An arginine sits on a loop just ahead of a helix in this OmpR/PhoB-type domain-containing protein from an unclassified Mesorhizobium. That loop, the helix and a second loop containing proline form most of the site for an antibody Fv. Every structure and binding change here is computed by a model, and none is measured.

Target: MNPRSSKTIVVNGITLDFAAGILRDSQGKDVVFRSQAFAVLEYLSRHTDRVVTKDELMQAIWPGIAVTDDSLVQCIGDIRRALRDKNQMALKVVPKRGYRLAIDAAEWPIEPTGGAGRRPS

Starting antibody: VH: QVQLVESGGGVVQPGGSLRLSCAASGFTFSNYLMHWVRQVPGKGLEWVAIIYVVPDLQYYADSVQGRFTISRDNSKKTLFLRMNSLRAEDTAVYYCAKQLDISDALDYWGQGTLVTVSS VL: DIQMTQSPSTLSASVGDRVTITCRASQGIRSYLAWYQQKPGKAPKLLIYKASTLQSGVPSRFSGSGSGTEFTLTITSLQPEDFATYYCQQYYYRPTFGQGTKVEIK

A model of the two together, with the target as the first chain:
Amino acid sequence: MNPRSSKTIVVNGITLDFAAGILRDSQGKDVVFRSQAFAVLEYLSRHTDRVVTKDELMQAIWPGIAVTDDSLVQCIGDIRRALRDKNQMALKVVPKRGYRLAIDAAEWPIEPTGGAGRRPS
Amino acid sequence: QVQLVESGGGVVQPGGSLRLSCAASGFTFSNYLMHWVRQVPGKGLEWVAIIYVVPDLQYYADSVQGRFTISRDNSKKTLFLRMNSLRAEDTAVYYCAKQLDISDALDYWGQGTLVTVSS
Amino acid sequence: DIQMTQSPSTLSASVGDRVTITCRASQGIRSYLAWYQQKPGKAPKLLIYKASTLQSGVPSRFSGSGSGTEFTLTITSLQPEDFATYYCQQYYYRPTFGQGTKVEIK
């Protein structure tokens, strides 16, 4: 089940309002960051149940071009800073595969390996 | 040759609705992000909306959020803007624009279609 | 939103002049900035993206520079076809345009 059809989620006190296309901090103030990073974040939020490959993200955000990984890496960095995700618990990199947004590890099944639980943020 | 042709503009009363269309040719439409940008005659430019190639990835300026809907039909190579609850301040020339594939800059624009909202 | 402020609003110049237009962002936008040229009755035309990258087909007399919050567009030898209105646009966040700079003859 995809638990995240909601238009609003909260990560580390940051409210993600996808319908409005904005992030808000814990004081309710707008958090400005790159628009394409927001689009990457929204796409990942629709697929929290799986790893989203780099190629899938590139096609969704930068279609029809052979863009370098630099654009995506910059968006990922922007997302981490905006979500205060310094421990990489919310936005996970799966080496050589892609990315996954882990909204709440307590609400979401453990990765397919099955052998170890994930530490919540 | 890249070509974008807007249509559907006209005169409408406040509170009314219009649907703008943009016919695209000369590029693989389904691979590109598309925008609407408007300009009040004699004044500056205001970004209105963007649509990605992924369905339901679309974003709006605050001034139109909840009233306007951007959509696309890739099989017909057509971009749309449905405008509801129109206000006098929505009066503008509306441009369809194609996003450059390596940047978010807008490399091709249509000729524009005029929307006038007046009593 | 990020406000973009251009200066000057209007600029009078002669053919052959060096023209410089400034664009300031209300907060840092790195190099996510474009410049457009618009002539009366026509749609805008992209000149420069990524602050300094010249679009294909744009004459080399046009150049852009800057990063962060301060950007310039320079025309090194103004030609008759360059009399137009110029807009900057940031695309770091939801796109916003400067108010425009009209470059007029004399």

H: and L: mark the antibody's heavy and light chains, each numbered sequentially, and unprefixed residues belong to the target. The arginine is R34. The light chain covers its loop, while the heavy chain spans the helix around A39 and the loop around P63.

The first mutant is L:Y32N/L:Y92H. L:Y32, in CDR-L1, hydrogen-bonds to R34 and Q74, while L:Y92, in CDR-L3, rests against F33 and R34. The pair is worth a look, because it severely impairs predicted binding. The model cannot place this mutant reliably. Smaller polar groups may cover R34 poorly, though neither substitution can be blamed alone.

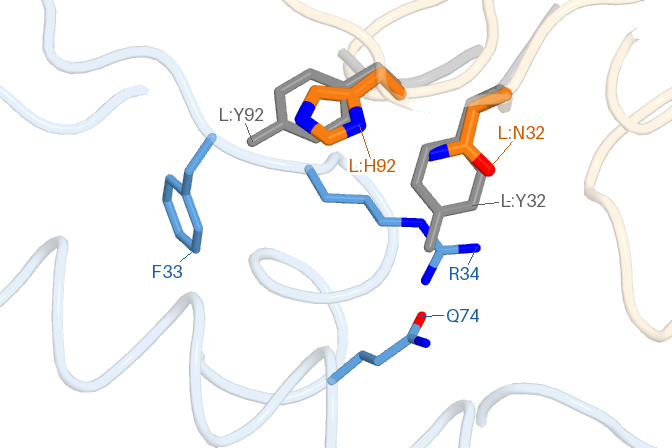
L:Y32N/L:Y92H, overlaid on the earlier pose near F33, R34 and Q74, with old side chains gray, new ones orange and target residues blue. Only one of the repeated predictions is pictured each time, with dashes for its possible hydrogen bonds; the text counts only contacts that most of the models share.

L:Q27F replaces a CDR-L1 glutamine lying against V32. Where it is made, predicted affinity climbs, and the mutant becomes the current lead. The phenylalanine also touches V32 and is probably a better nonpolar partner for it, although heavy-chain contacts shift too.

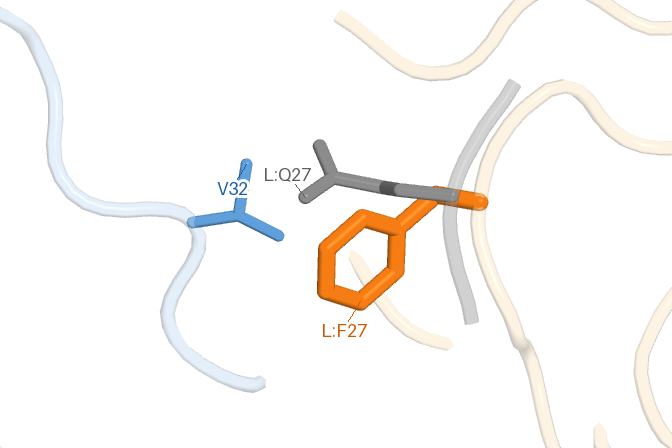
L:Q27F beside V32.

H:D101N/H:D104E alters two CDR-H3 aspartates, the first touching G64 and the second hydrogen-bonded to Q36. Applied to the current lead, it yields a tighter predicted binder, and both substitutions stay. H:N101 meets I65, while H:E104 keeps the Q36 bond and forms a salt bridge with R34. Glutamate's longer reach may help, as may removing a charge near I65, but the two effects cannot be separated.

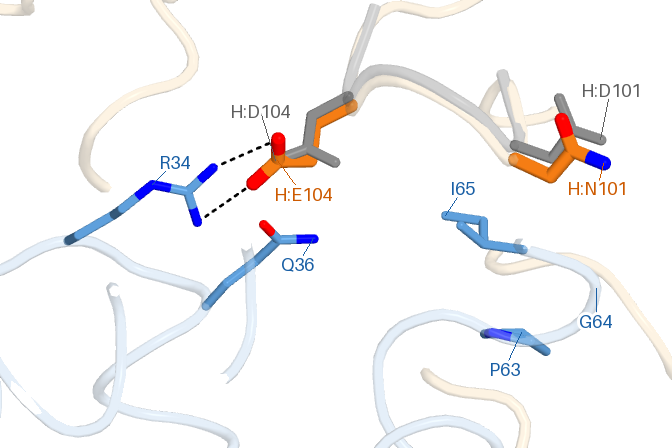
H:D101N/H:D104E with R34, Q36, G64 and I65.

H:Y52L swaps out a CDR-H2 tyrosine nestled against A39 and I61. It deserves a look, because it badly impairs modelled binding. No trustworthy pose emerges, which suggests that being hydrophobic is not enough here.

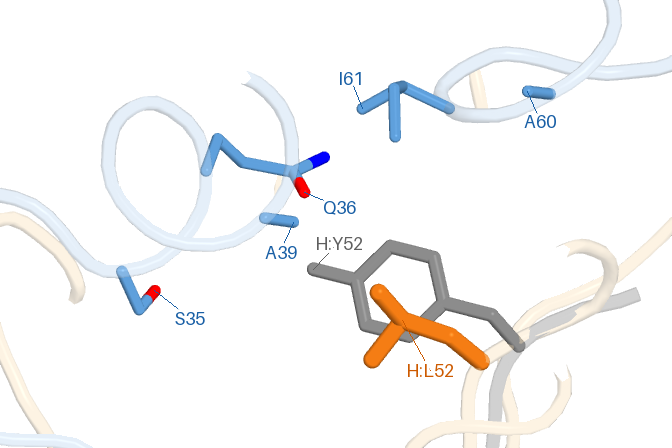
H:Y52L near A39 and I61.

H:Y52S puts a small hydroxyl side chain in place of that same tyrosine. With this substitution, predicted affinity drops steeply, again without a dependable pose. Like leucine, serine probably cannot fill the space the ring occupies between A39 and I61.

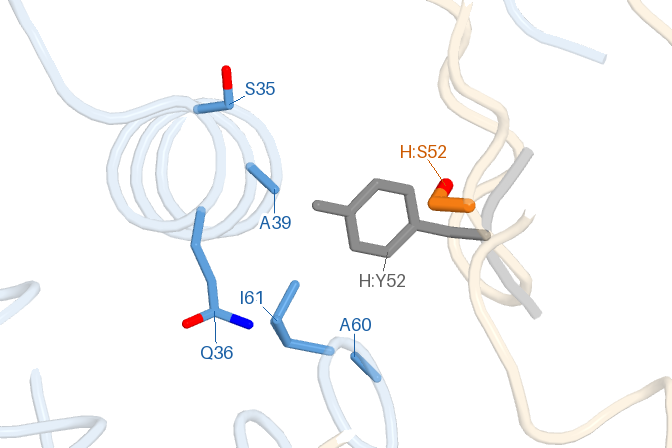
H:Y52S near A39 and I61.

L:Y93F removes the hydroxyl from a CDR-L3 tyrosine that touches V32 and makes a backbone hydrogen bond to S35. It yields a tighter binder in the model and is carried forward. The phenylalanine keeps both interactions and adds I22, suggesting that this nonpolar patch prefers a ring without a polar tip.

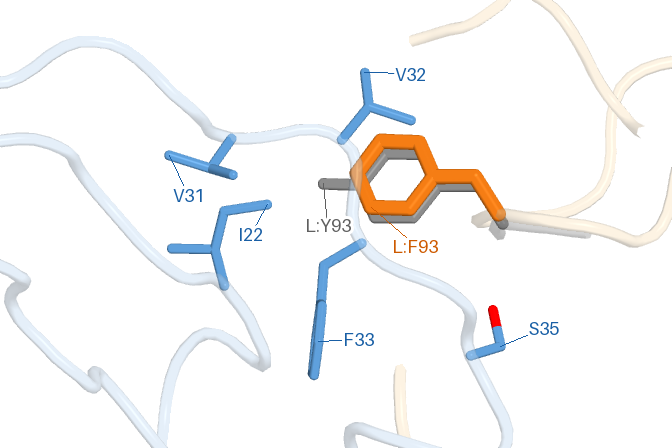
L:Y93F with I22, V32 and S35.

H:V53T changes a CDR-H2 valine that leans on P63. It merits a look, because it doesn't move predicted binding, and the current lead stands. Threonine has nearly the same branched shape and still meets P63, which may be all this spot needs.

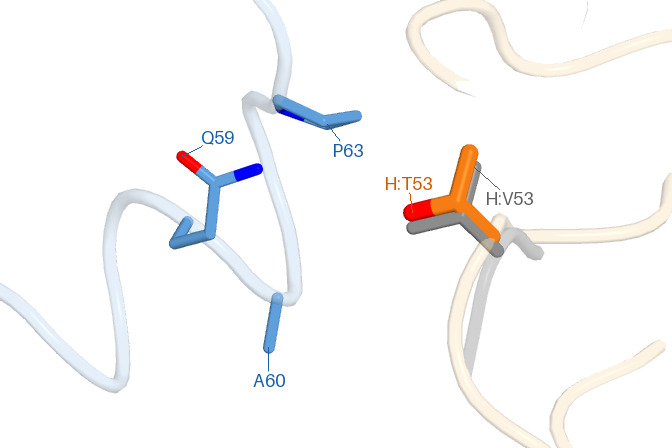
H:V53T beside P63.

H:Y59F trims a CDR-H2 tyrosine that contacts G21, F38 and A39 and hydrogen-bonds to E42. Where it is made, predicted affinity slips. The ring stays against the helix but loses G21 and the bond to E42. This hydroxyl has an acidic partner, which likely explains why removing it costs something here when it helped at L:93.

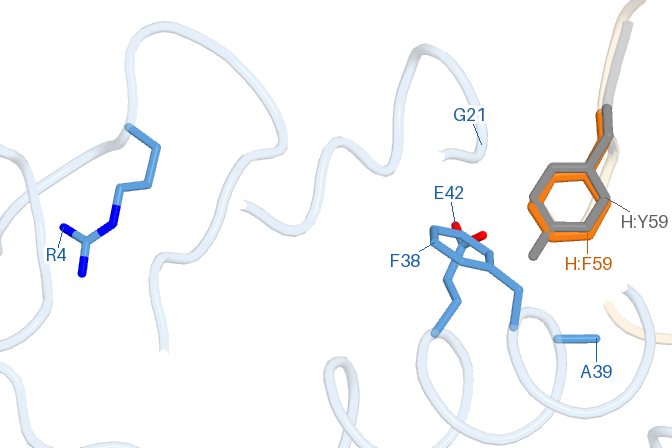
H:Y59F with G21, F38, A39 and E42.

H:Q58I replaces a CDR-H2 glutamine whose backbone hydrogen-bonds to R4. It yields a predicted binder equivalent to the current lead and is not kept. The bond survives, as one made by the main chain often can. The bridge from H:E104 to R34, which comes and goes between models, reappears without a clear benefit.

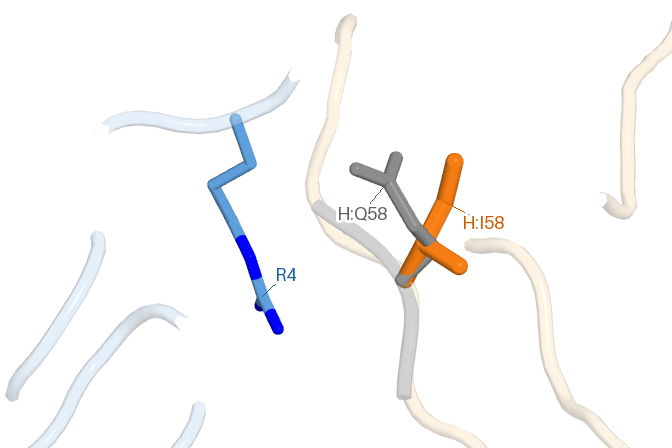
H:Q58I beside R4.

H:D56N neutralizes a CDR-H2 aspartate whose backbone bonds to R46. It is instructive, because it leaves predicted binding about where it was, so the aspartate stays. Asparagine makes the same backbone bond, and the negative charge apparently contributes little despite the nearby arginine.

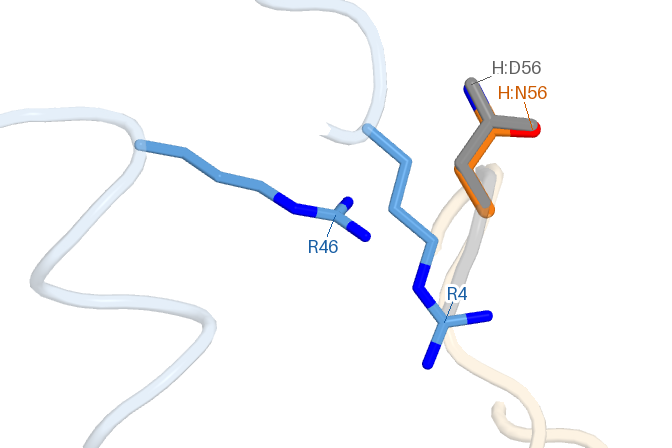
H:D56N with R4 and R46.

L:F93R puts a positive charge in place of the ring touching I22 and V32. With it, modelled affinity falls sharply. The arginine still meets V32 and bonds to its backbone, but the I22 contact and the backbone bond to S35 disappear. A flexible, charged side chain is probably a poor cover for this hydrophobic patch.

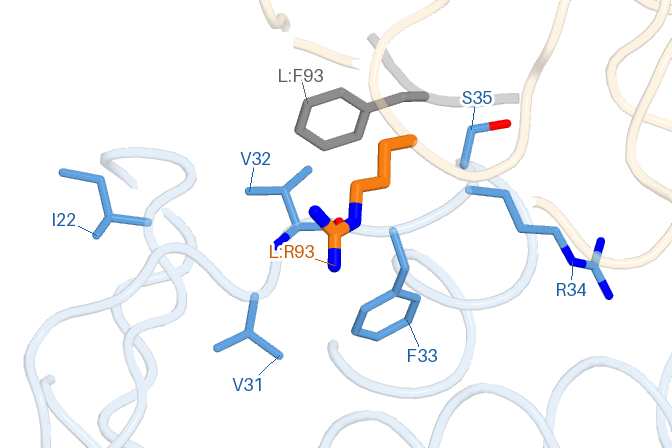
L:F93R with I22, V32 and S35.

H:N31S/H:Y52W changes a CDR-H1 asparagine that only grazes P63, along with the tyrosine against A39 and I61. It yields a far looser predicted binder, with no reliable pose. Given the earlier H:52 mutants, tryptophan is the likelier cause, perhaps too bulky for a space that fits tyrosine. The serine is never tested alone, however.

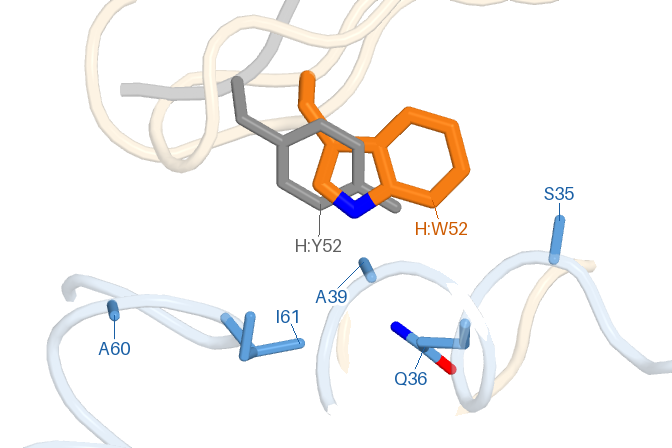
H:Y52W near A39 and I61.

H:Y59W enlarges the ring that lies on F38 and A39 and bonds to E42. It is worth examining, because it greatly impairs predicted binding. Tryptophan keeps the contacts with G21, F38 and A39 but, like phenylalanine, makes no bond to E42. Its bulk may also disturb the loop, since H:P55 loses a backbone bond to R46.

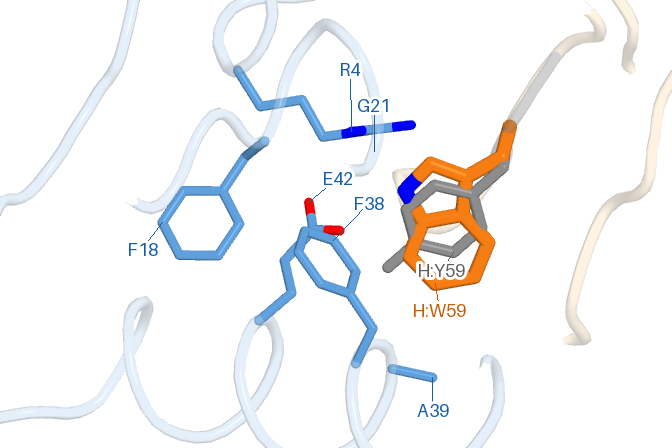
H:Y59W with G21, F38, A39 and E42.

L:F93W also enlarges a ring, this time the one against I22 and V32. Where it is made, predicted affinity climbs, giving a new current lead. Tryptophan keeps those neighbors and spreads over F33, R34, S35 and F38, while L:Y91 gains a backbone bond to R34. The wider coverage probably outweighs the loss of this position's backbone bond to S35.

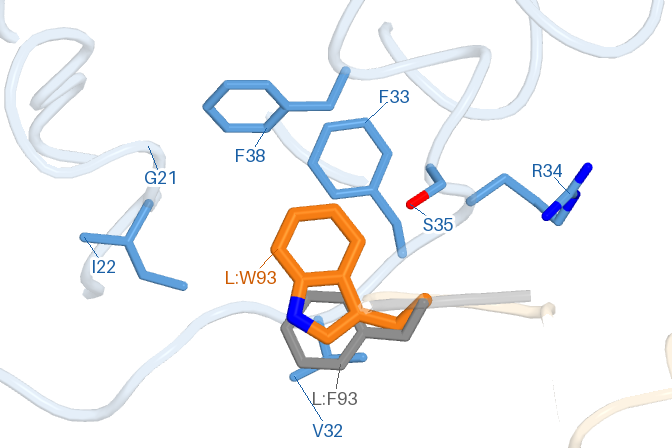
L:F93W with I22, V32, F33, R34, S35 and F38.

L:Y92W changes the adjacent tyrosine, which lies along V32, F33 and R34 and bonds through its backbone to R34 and S35. It yields a predicted binder on a par with the current lead and is not adopted. All those interactions persist, so the larger ring seems to find nothing new. Elsewhere, L:R30 loses both its salt bridge to D78 and its unfavorable closeness to R81.

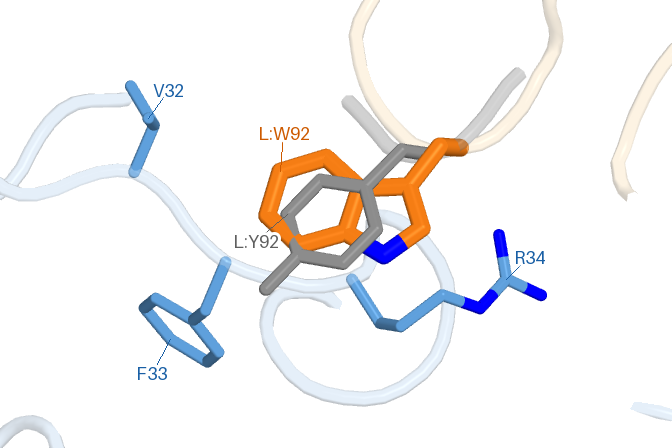
L:Y92W with V32, F33 and R34.

H:L57T shortens a CDR-H2 leucine resting on A39 and E42. It repays a look, because it strongly impairs predicted binding. Threonine gains a hydrogen bond to R46 but gives up both contacts, and H:Y59 also loses touch with A39. The new bond apparently cannot make up for the lost nonpolar cover on the helix.

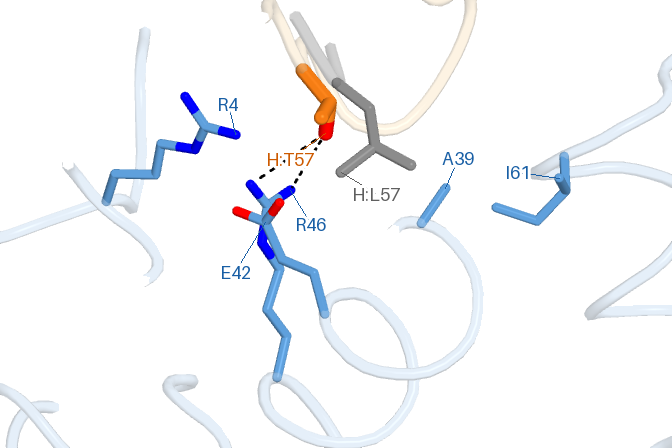
H:L57T with A39, E42 and R46.

The best design overall carries H:D101N/H:D104E/L:Q27F/L:Y93W. It is predicted to bind far better than the starting antibody, with a confidently modelled interface.

Final antibody: VH: QVQLVESGGGVVQPGGSLRLSCAASGFTFSNYLMHWVRQVPGKGLEWVAIIYVVPDLQYYADSVQGRFTISRDNSKKTLFLRMNSLRAEDTAVYYCAKQLNISEALDYWGQGTLVTVSS VL: DIQMTQSPSTLSASVGDRVTITCRASFGIRSYLAWYQQKPGKAPKLLIYKASTLQSGVPSRFSGSGSGTEFTLTITSLQPEDFATYYCQQYYWRPTFGQGTKVEIK

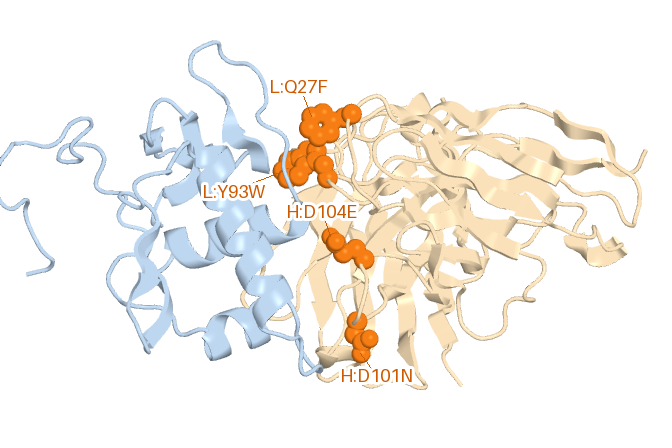
The final complex, with the target pale blue, the antibody pale orange and side chains that differ from the start as orange spheres.

The predictions favor a binder that covers two areas closely. Around the R34 loop, they favor a large aromatic at L:93, ideally tryptophan, spanning I22, V32 and F38. Tyrosine or tryptophan serves at L:92, and tyrosine is the safe choice at L:32. Phenylalanine helps at L:27, though its V32 contact is absent from the final model, leaving the reason uncertain. In CDR-H3, asparagine at H:101 and glutamate at H:104 are favored as a pair, facing I65 and R34 respectively.

Along the helix, the predictions favor the original residues: tyrosine at H:52 against A39 and I61, leucine at H:57, and tyrosine at H:59 with its hydroxyl on E42. H:53, H:56 and H:58 tolerate the substitutions tried, without gain. The changes to avoid are arginine at L:93, shrinking L:32 and L:92 together, a smaller side chain at H:52, a short polar one at H:57, and any ring at H:59 that gives up the bond to E42.